The target is a bacterial HTH gntR-type domain-containing protein.

Target sequence: MIQLNYRDARPIYEQVRDGLRHLVVTGALQAGDKLPSVRALASSLAINPNTIQRAYESLEQEGYLYTVAGKGSFAAPQADVNAARRDRLLREFDASAAELLFLGMTAGELAGRLEAAARQTVREERSYD

Starting binder sequence: MSLKELLEKLFSYYKNGQIDEMSYEISQLSEKEFRDFSDYVLDLDEPEYALFILKFMTIWRNR

Predicted structure:
């Protein structure tokens, strides 16, 4: 769910972008689900429509949303995330993991966190017969 | 129940913070009912429903 924190260091558009991305990544929004219009969401959050537009455009560039003219914006299939973004995410993951290990986490603790994250995502996988 | 009646009921729960009641009603919906309701509400394009419909989808997906 999108909650704006005006005391957060992140700009508002990043909070909207990150909140919506979280909904897609966790499966709360699945492929083909339609999002509210930029205008409606901006009015509901009482913020500038350009802020929402910027967040939607950023998510589209990342591959998490797509737009159909005259129909609106939709959550994208997982397969649309481009390879460059995946590579960047992997580099960021490696850097974060290295720092957490330096700070005293064990590899086992990191693996446990990954397994928990995978369990949260598995609810949306299709079974194969 | 009509889509309008369902919206009035669920949005009332949402506004009043009655999340348990909202969640129960949503858990009873089939996938077709979920999609029909979502399309109906999103097509209204009303600002007051924008955050509500995202919450509705989240609850249904997590049912």
């Amino acid at each position: 769910m999108i909650q704006l924190n005006y005391r957060d260091a992140r700009p508002i558009y990043e909070q909207v972008r990150d909140g919506l991305r979280h909904l897609v990544v966790t499966g709360a929004l699945q492929a083909g689900d339609k999002l509210p219009s930029v205008r409606a969401l901006a009015s509901s959050l009482a913020i500038n429509p350009n802020t929402i537009q910027r967040a939607y455009e950023s998510l589209e560039q990342e591959g998490y949303l797509y737009t159909v003219a005259g129909k609106g914006s939709f959550a994208a299939p997982q397969a649309d995330v481009n390879a460059a973004r995946r590579d960047r995410l992997l580099r960021e993951f490696d850097a974060s993991a290295a720092e957490l290990l330096f700070l005293g986490m064990t590899a086992g603790e990191l693996a446990g966190r990954l397994e928990a994250a995978a369990r949260q995502t598995v609810r949306e996988e299709r079974s194969y017969d | 129940m009509s889509l309008k009646e369902l919206l009035e009921k669920l949005f009332s729960y949402y506004k009043n913070g009655q999340i348990d009641e909202m969640s129960y009603e949503i858990s009873q919906l089939s996938e077709k009912e979920f999609r029909d309701f979502s399309d109906y509400v999103l097509d209204l394009d009303e600002p007051e429903y924008a955050l509500f419909i995202l919450k509705f989808m989240t609850i249904w997906r997590n049912r």

All structures and binding outcomes here are computed predictions, with no measurements behind them.

The first design makes the substitution R61E in the binder's fourth helix. R61 rests against the target's A28 and Q30, hydrogen-bonds to Q30 and forms a salt bridge with D33. Predicted affinity falls sharply, and the variant cannot be placed on the target with confidence. Putting a negative charge beside D33 probably turns attraction into repulsion.

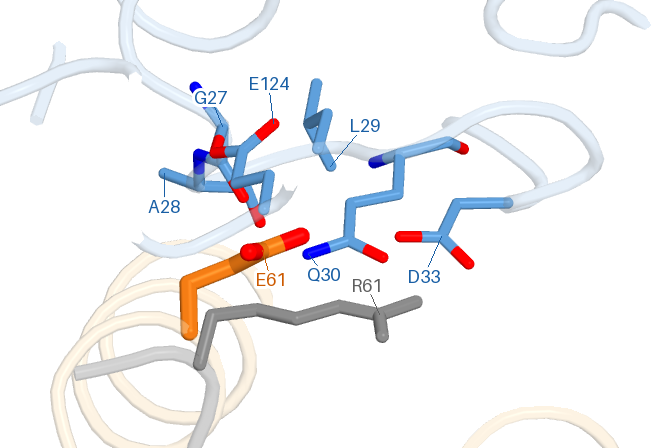
R61E laid onto the parent's pose near target A28, Q30 and D33, with the old side chain gray, the new one orange and target residues blue. The close-ups each come from a single predicted structure, whose polar contacts are dashed; some don't hold up in repeat predictions, and the text doesn't count them.

L54Q changes a leucine in the same helix that sits against the target's M1, L29 and P36. It is predicted to weaken binding greatly, again leaving no reliable pose. This nonpolar patch likely offers a glutamine amide little in return for shedding its water.

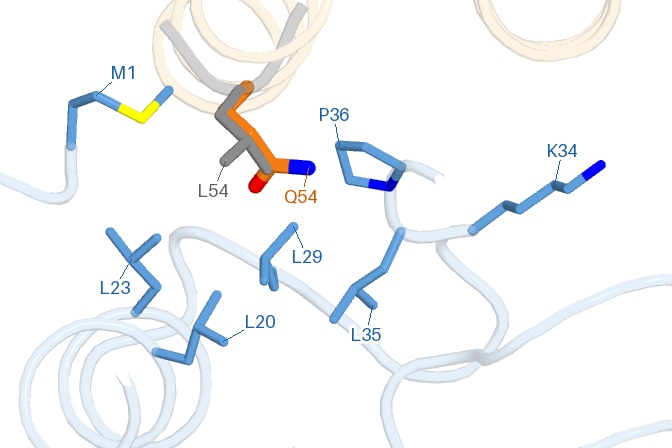
L54Q with target M1, L29 and P36.

One turn earlier, binder L51 meets the target's L41, S44 and L45. With L51F, predicted affinity falls. The ring keeps those partners and adds M1 and I2, but binder A50 loses touch with target A40. The extra bulk may disturb how the helix sits.

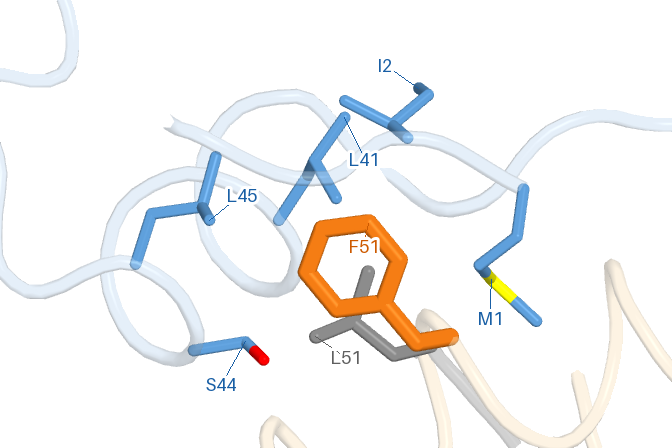
L51F with target M1, I2, L41, S44 and L45.

R61Y replaces the arginine that pairs with target D33, and is predicted to weaken binding considerably. Tyrosine lies against A28, Q30 and D33 and hydrogen-bonds to D33, but both arginine's salt bridge and the one from binder D43 to target K34 disappear. Perhaps the long, rigid side chain fits only by shifting the interface.

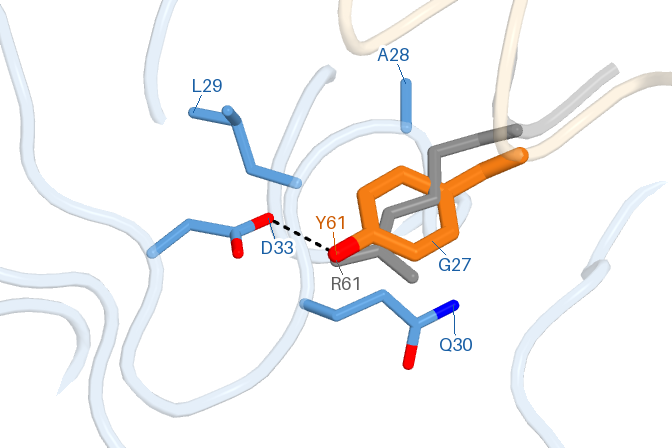
R61Y with target A28, Q30 and D33.

R61H puts a different ring in place of the same arginine, next to target A28, Q30 and D33. Predicted affinity rises, and this design becomes the parent sequence. Histidine nestles against Q30 and D33 and hydrogen-bonds to D33. Elsewhere, binder M57 gains contact with D33, while L51 loses target S44. A salt bridge seems dispensable here, and a compact hydrogen-bonding ring may simply fit better.

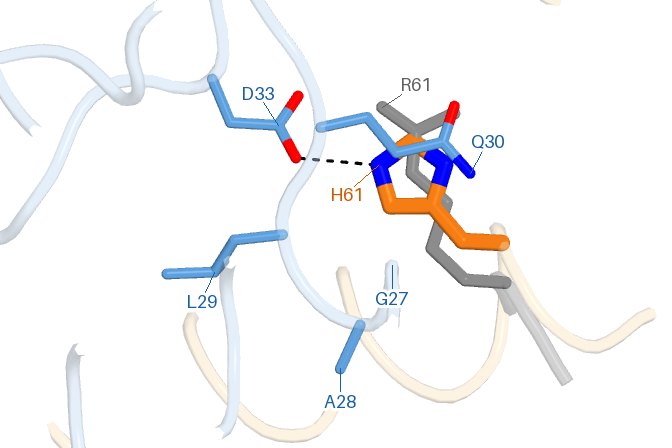
R61H with target Q30 and D33.

In the loop before the fourth helix, binder D45 hydrogen-bonds to target S37 and holds R39 through a backbone hydrogen bond and a salt bridge. D45N brings a steep drop in predicted affinity. The similarly shaped asparagine keeps both hydrogen bonds and loses only the salt bridge, which points to the charge as important.

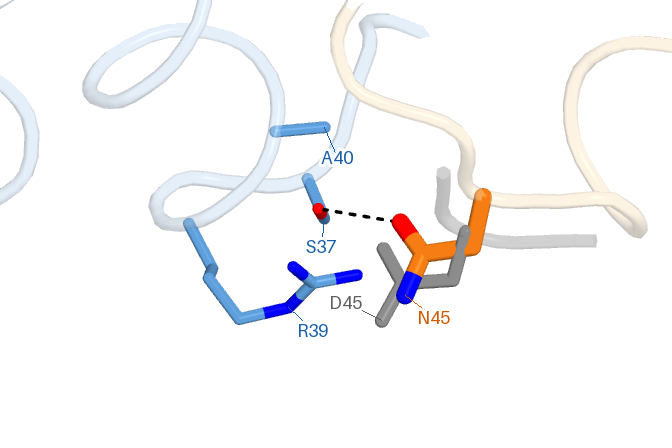
D45N with target S37 and R39.

Next comes H61N, replacing the histidine that lies against target Q30 and D33. The substitution is predicted to weaken binding. Asparagine still touches Q30 and hydrogen-bonds to D33, and adds a bond to the backbone of A28, but it no longer packs against D33. The ring's surface may be worth more than another hydrogen bond.

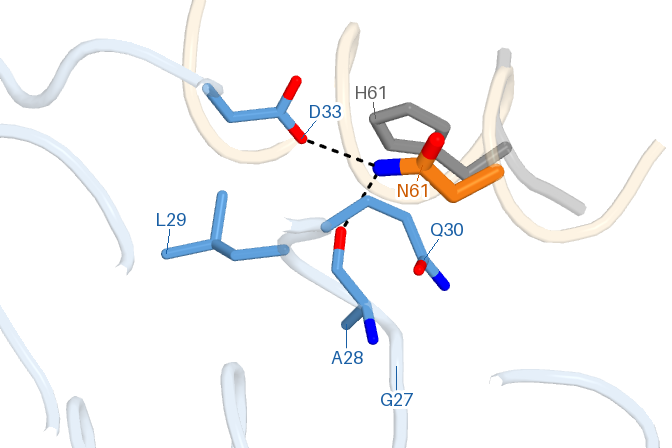
H61N with target A28, Q30 and D33.

E46K reverses the charge of a binder loop residue that only grazes target A40. Predicted affinity holds about level, and the parent sequence stays. Lysine is just as marginal a contact, so its charge probably has little to act on.

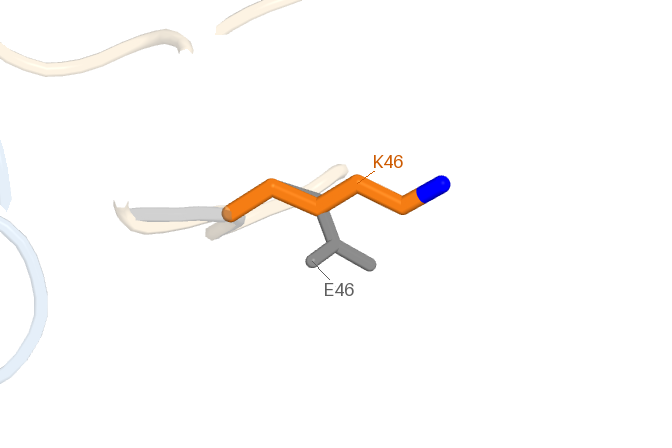
E46K, with no target residue close enough to draw.

In the parent sequence, binder L54 contacts target L29 and P36. L54I leaves predicted binding essentially unchanged and is not kept. Isoleucine touches only P36, yet is tolerated where glutamine was not, suggesting that nonpolar character matters more than exact shape.

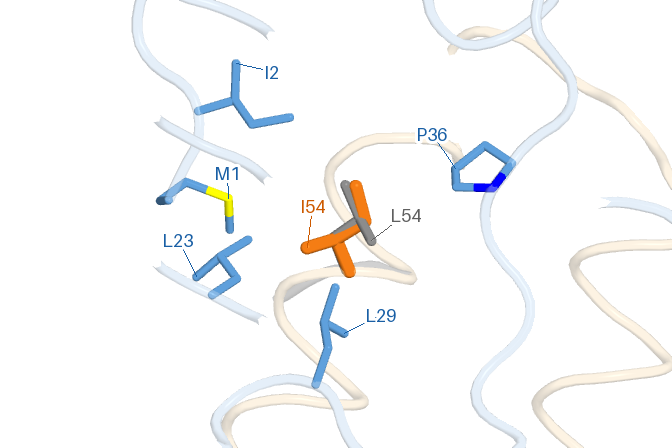
L54I with target L29 and P36.

A50I enlarges a fourth-helix alanine tucked against the target's P36, A40 and L41. Predicted affinity goes down. Isoleucine reaches S44 as well, but binder P47 loses A40, L51 loses L45 and L54 loses L29. The larger side chain probably props the helix away from the target.

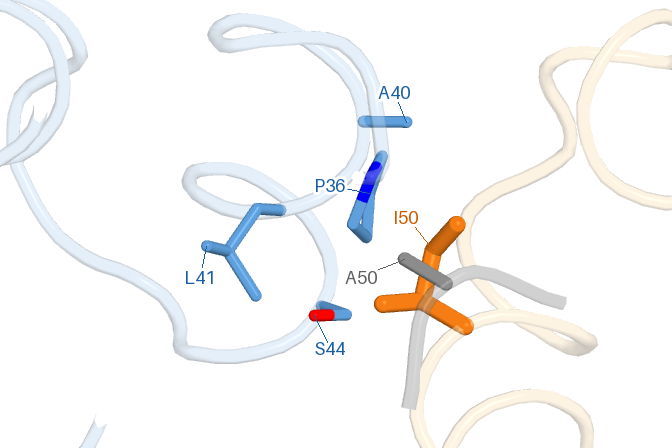
A50I with target P36, A40, L41 and S44.

Farther along that helix, binder M57 lies against target L29 and D33. M57R is predicted to weaken binding severely. Arginine forms a salt bridge with D33 but gives up L29. Despite some new contacts elsewhere, binder L54 also loses L29, T58 loses A28 and H61 loses Q30. The ion pair apparently cannot repay the disrupted packing.

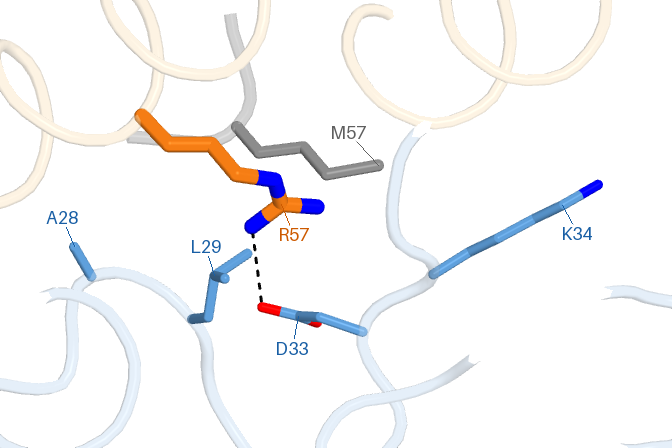
M57R with target L29 and D33.

D45E lengthens the binder aspartate that engages target S37 and R39, and predicted affinity falls. Glutamate preserves the salt bridge but loses both hydrogen bonds, and binder P47 slips off target A40. The loss is milder than with asparagine, suggesting that charge matters most, with aspartate's shorter reach supplying the best geometry.

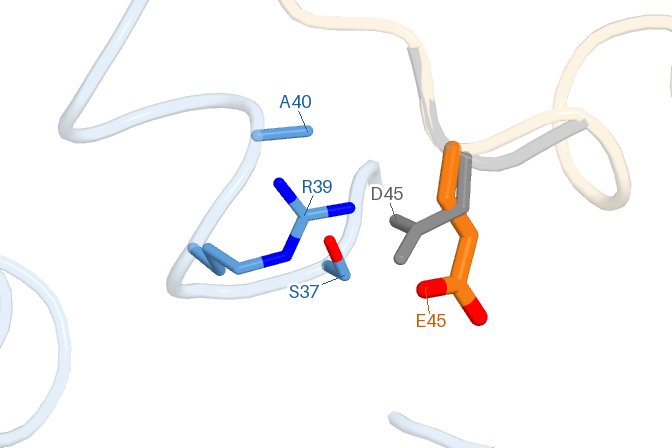
D45E with target S37, R39 and A40.

S38A alters a serine in the binder's third helix that has no persistent contact with the target. Predicted affinity hardly moves, and the parent sequence is retained. Alanine makes no lasting contact either, so the hydroxyl seems unimportant.

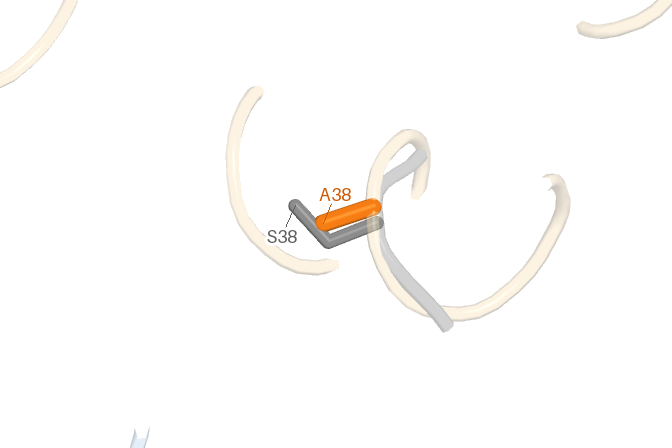
S38A, with no target residue near enough to show.

M57Y swaps the methionine beside target L29 and D33 for an aromatic residue. It is predicted to strengthen binding and becomes the new parent sequence. Tyrosine keeps both contacts, adds K34 and hydrogen-bonds to the K34 backbone. Binder I53 now meets target P36, and R35 bonds to the backbone of G32. Unlike arginine, tyrosine adds a polar link while preserving the packing on L29, which likely explains the gain.

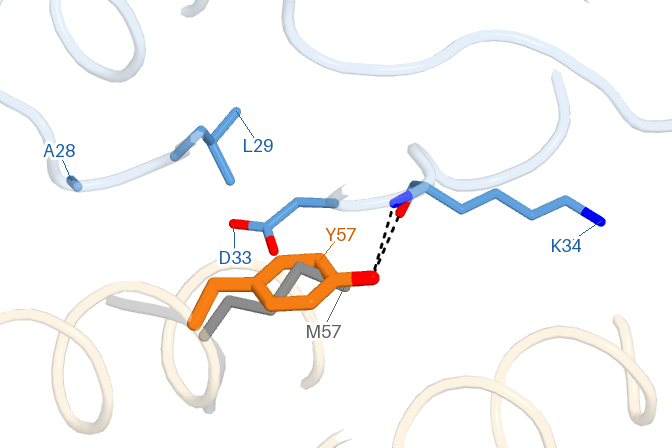
M57Y with target L29, D33 and K34.

Binder R35, in the third helix, has a salt bridge to target D33 as well as that bond to G32. Under R35N, predicted affinity declines. Asparagine makes no sustained contact, probably because it lacks both the reach and the charge.

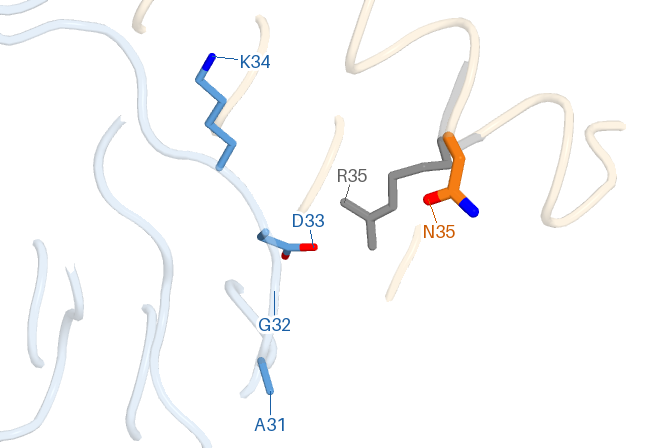
R35N with target G32 and D33.

E46M places a nonpolar side chain at the loop position that skims target A40. Predicted binding stays much the same, so it is not carried forward. Methionine, like lysine, only brushes A40, consistent with a position on the fringe of the interface.

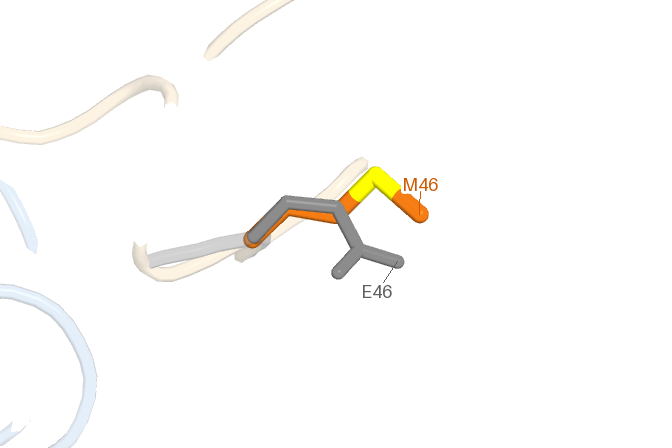
E46M, with no target residue within drawing range.

The best design overall carries M57Y/R61H. It has a confidently modelled interface and is predicted to bind far more strongly than the starting binder.

Final binder sequence: MSLKELLEKLFSYYKNGQIDEMSYEISQLSEKEFRDFSDYVLDLDEPEYALFILKFYTIWHNR

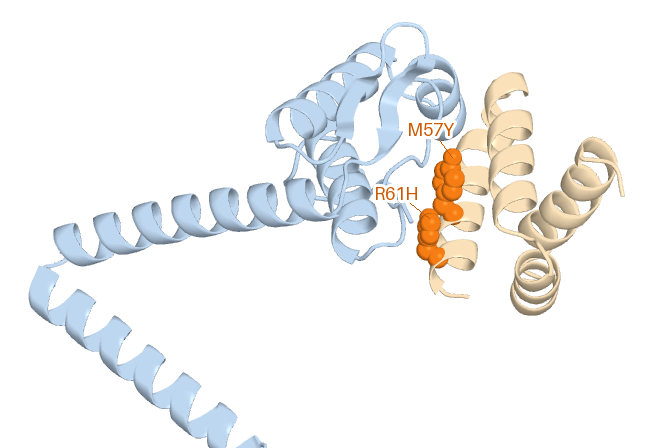
The final complex, with the target pale blue, the binder pale orange and the side chains changed from the start as orange spheres.

For this target, the predictions favor a helix with a closely fitted nonpolar face: a small alanine at binder position 50 against target P36, A40 and L41, leucine at 51 by L45, and leucine or isoleucine at 54 by P36. At the target's L29–K34 loop, they favor rings that both pack and hydrogen-bond, with tyrosine at 57 and histidine at 61. Charged residues on either side complete the interface, binder D45 pairing with target R39 and binder R35 with target D33. Binder positions 38 and 46 tolerate the changes tried.

The predictions argue against added bulk at 50 or 51, a polar residue at 54, neutralizing or lengthening D45, and trading R35 for a short neutral residue. They also disfavor arginine at 57, and glutamate, tyrosine or asparagine at 61. In these models, a new contact is seldom worthwhile if it costs the packing around it.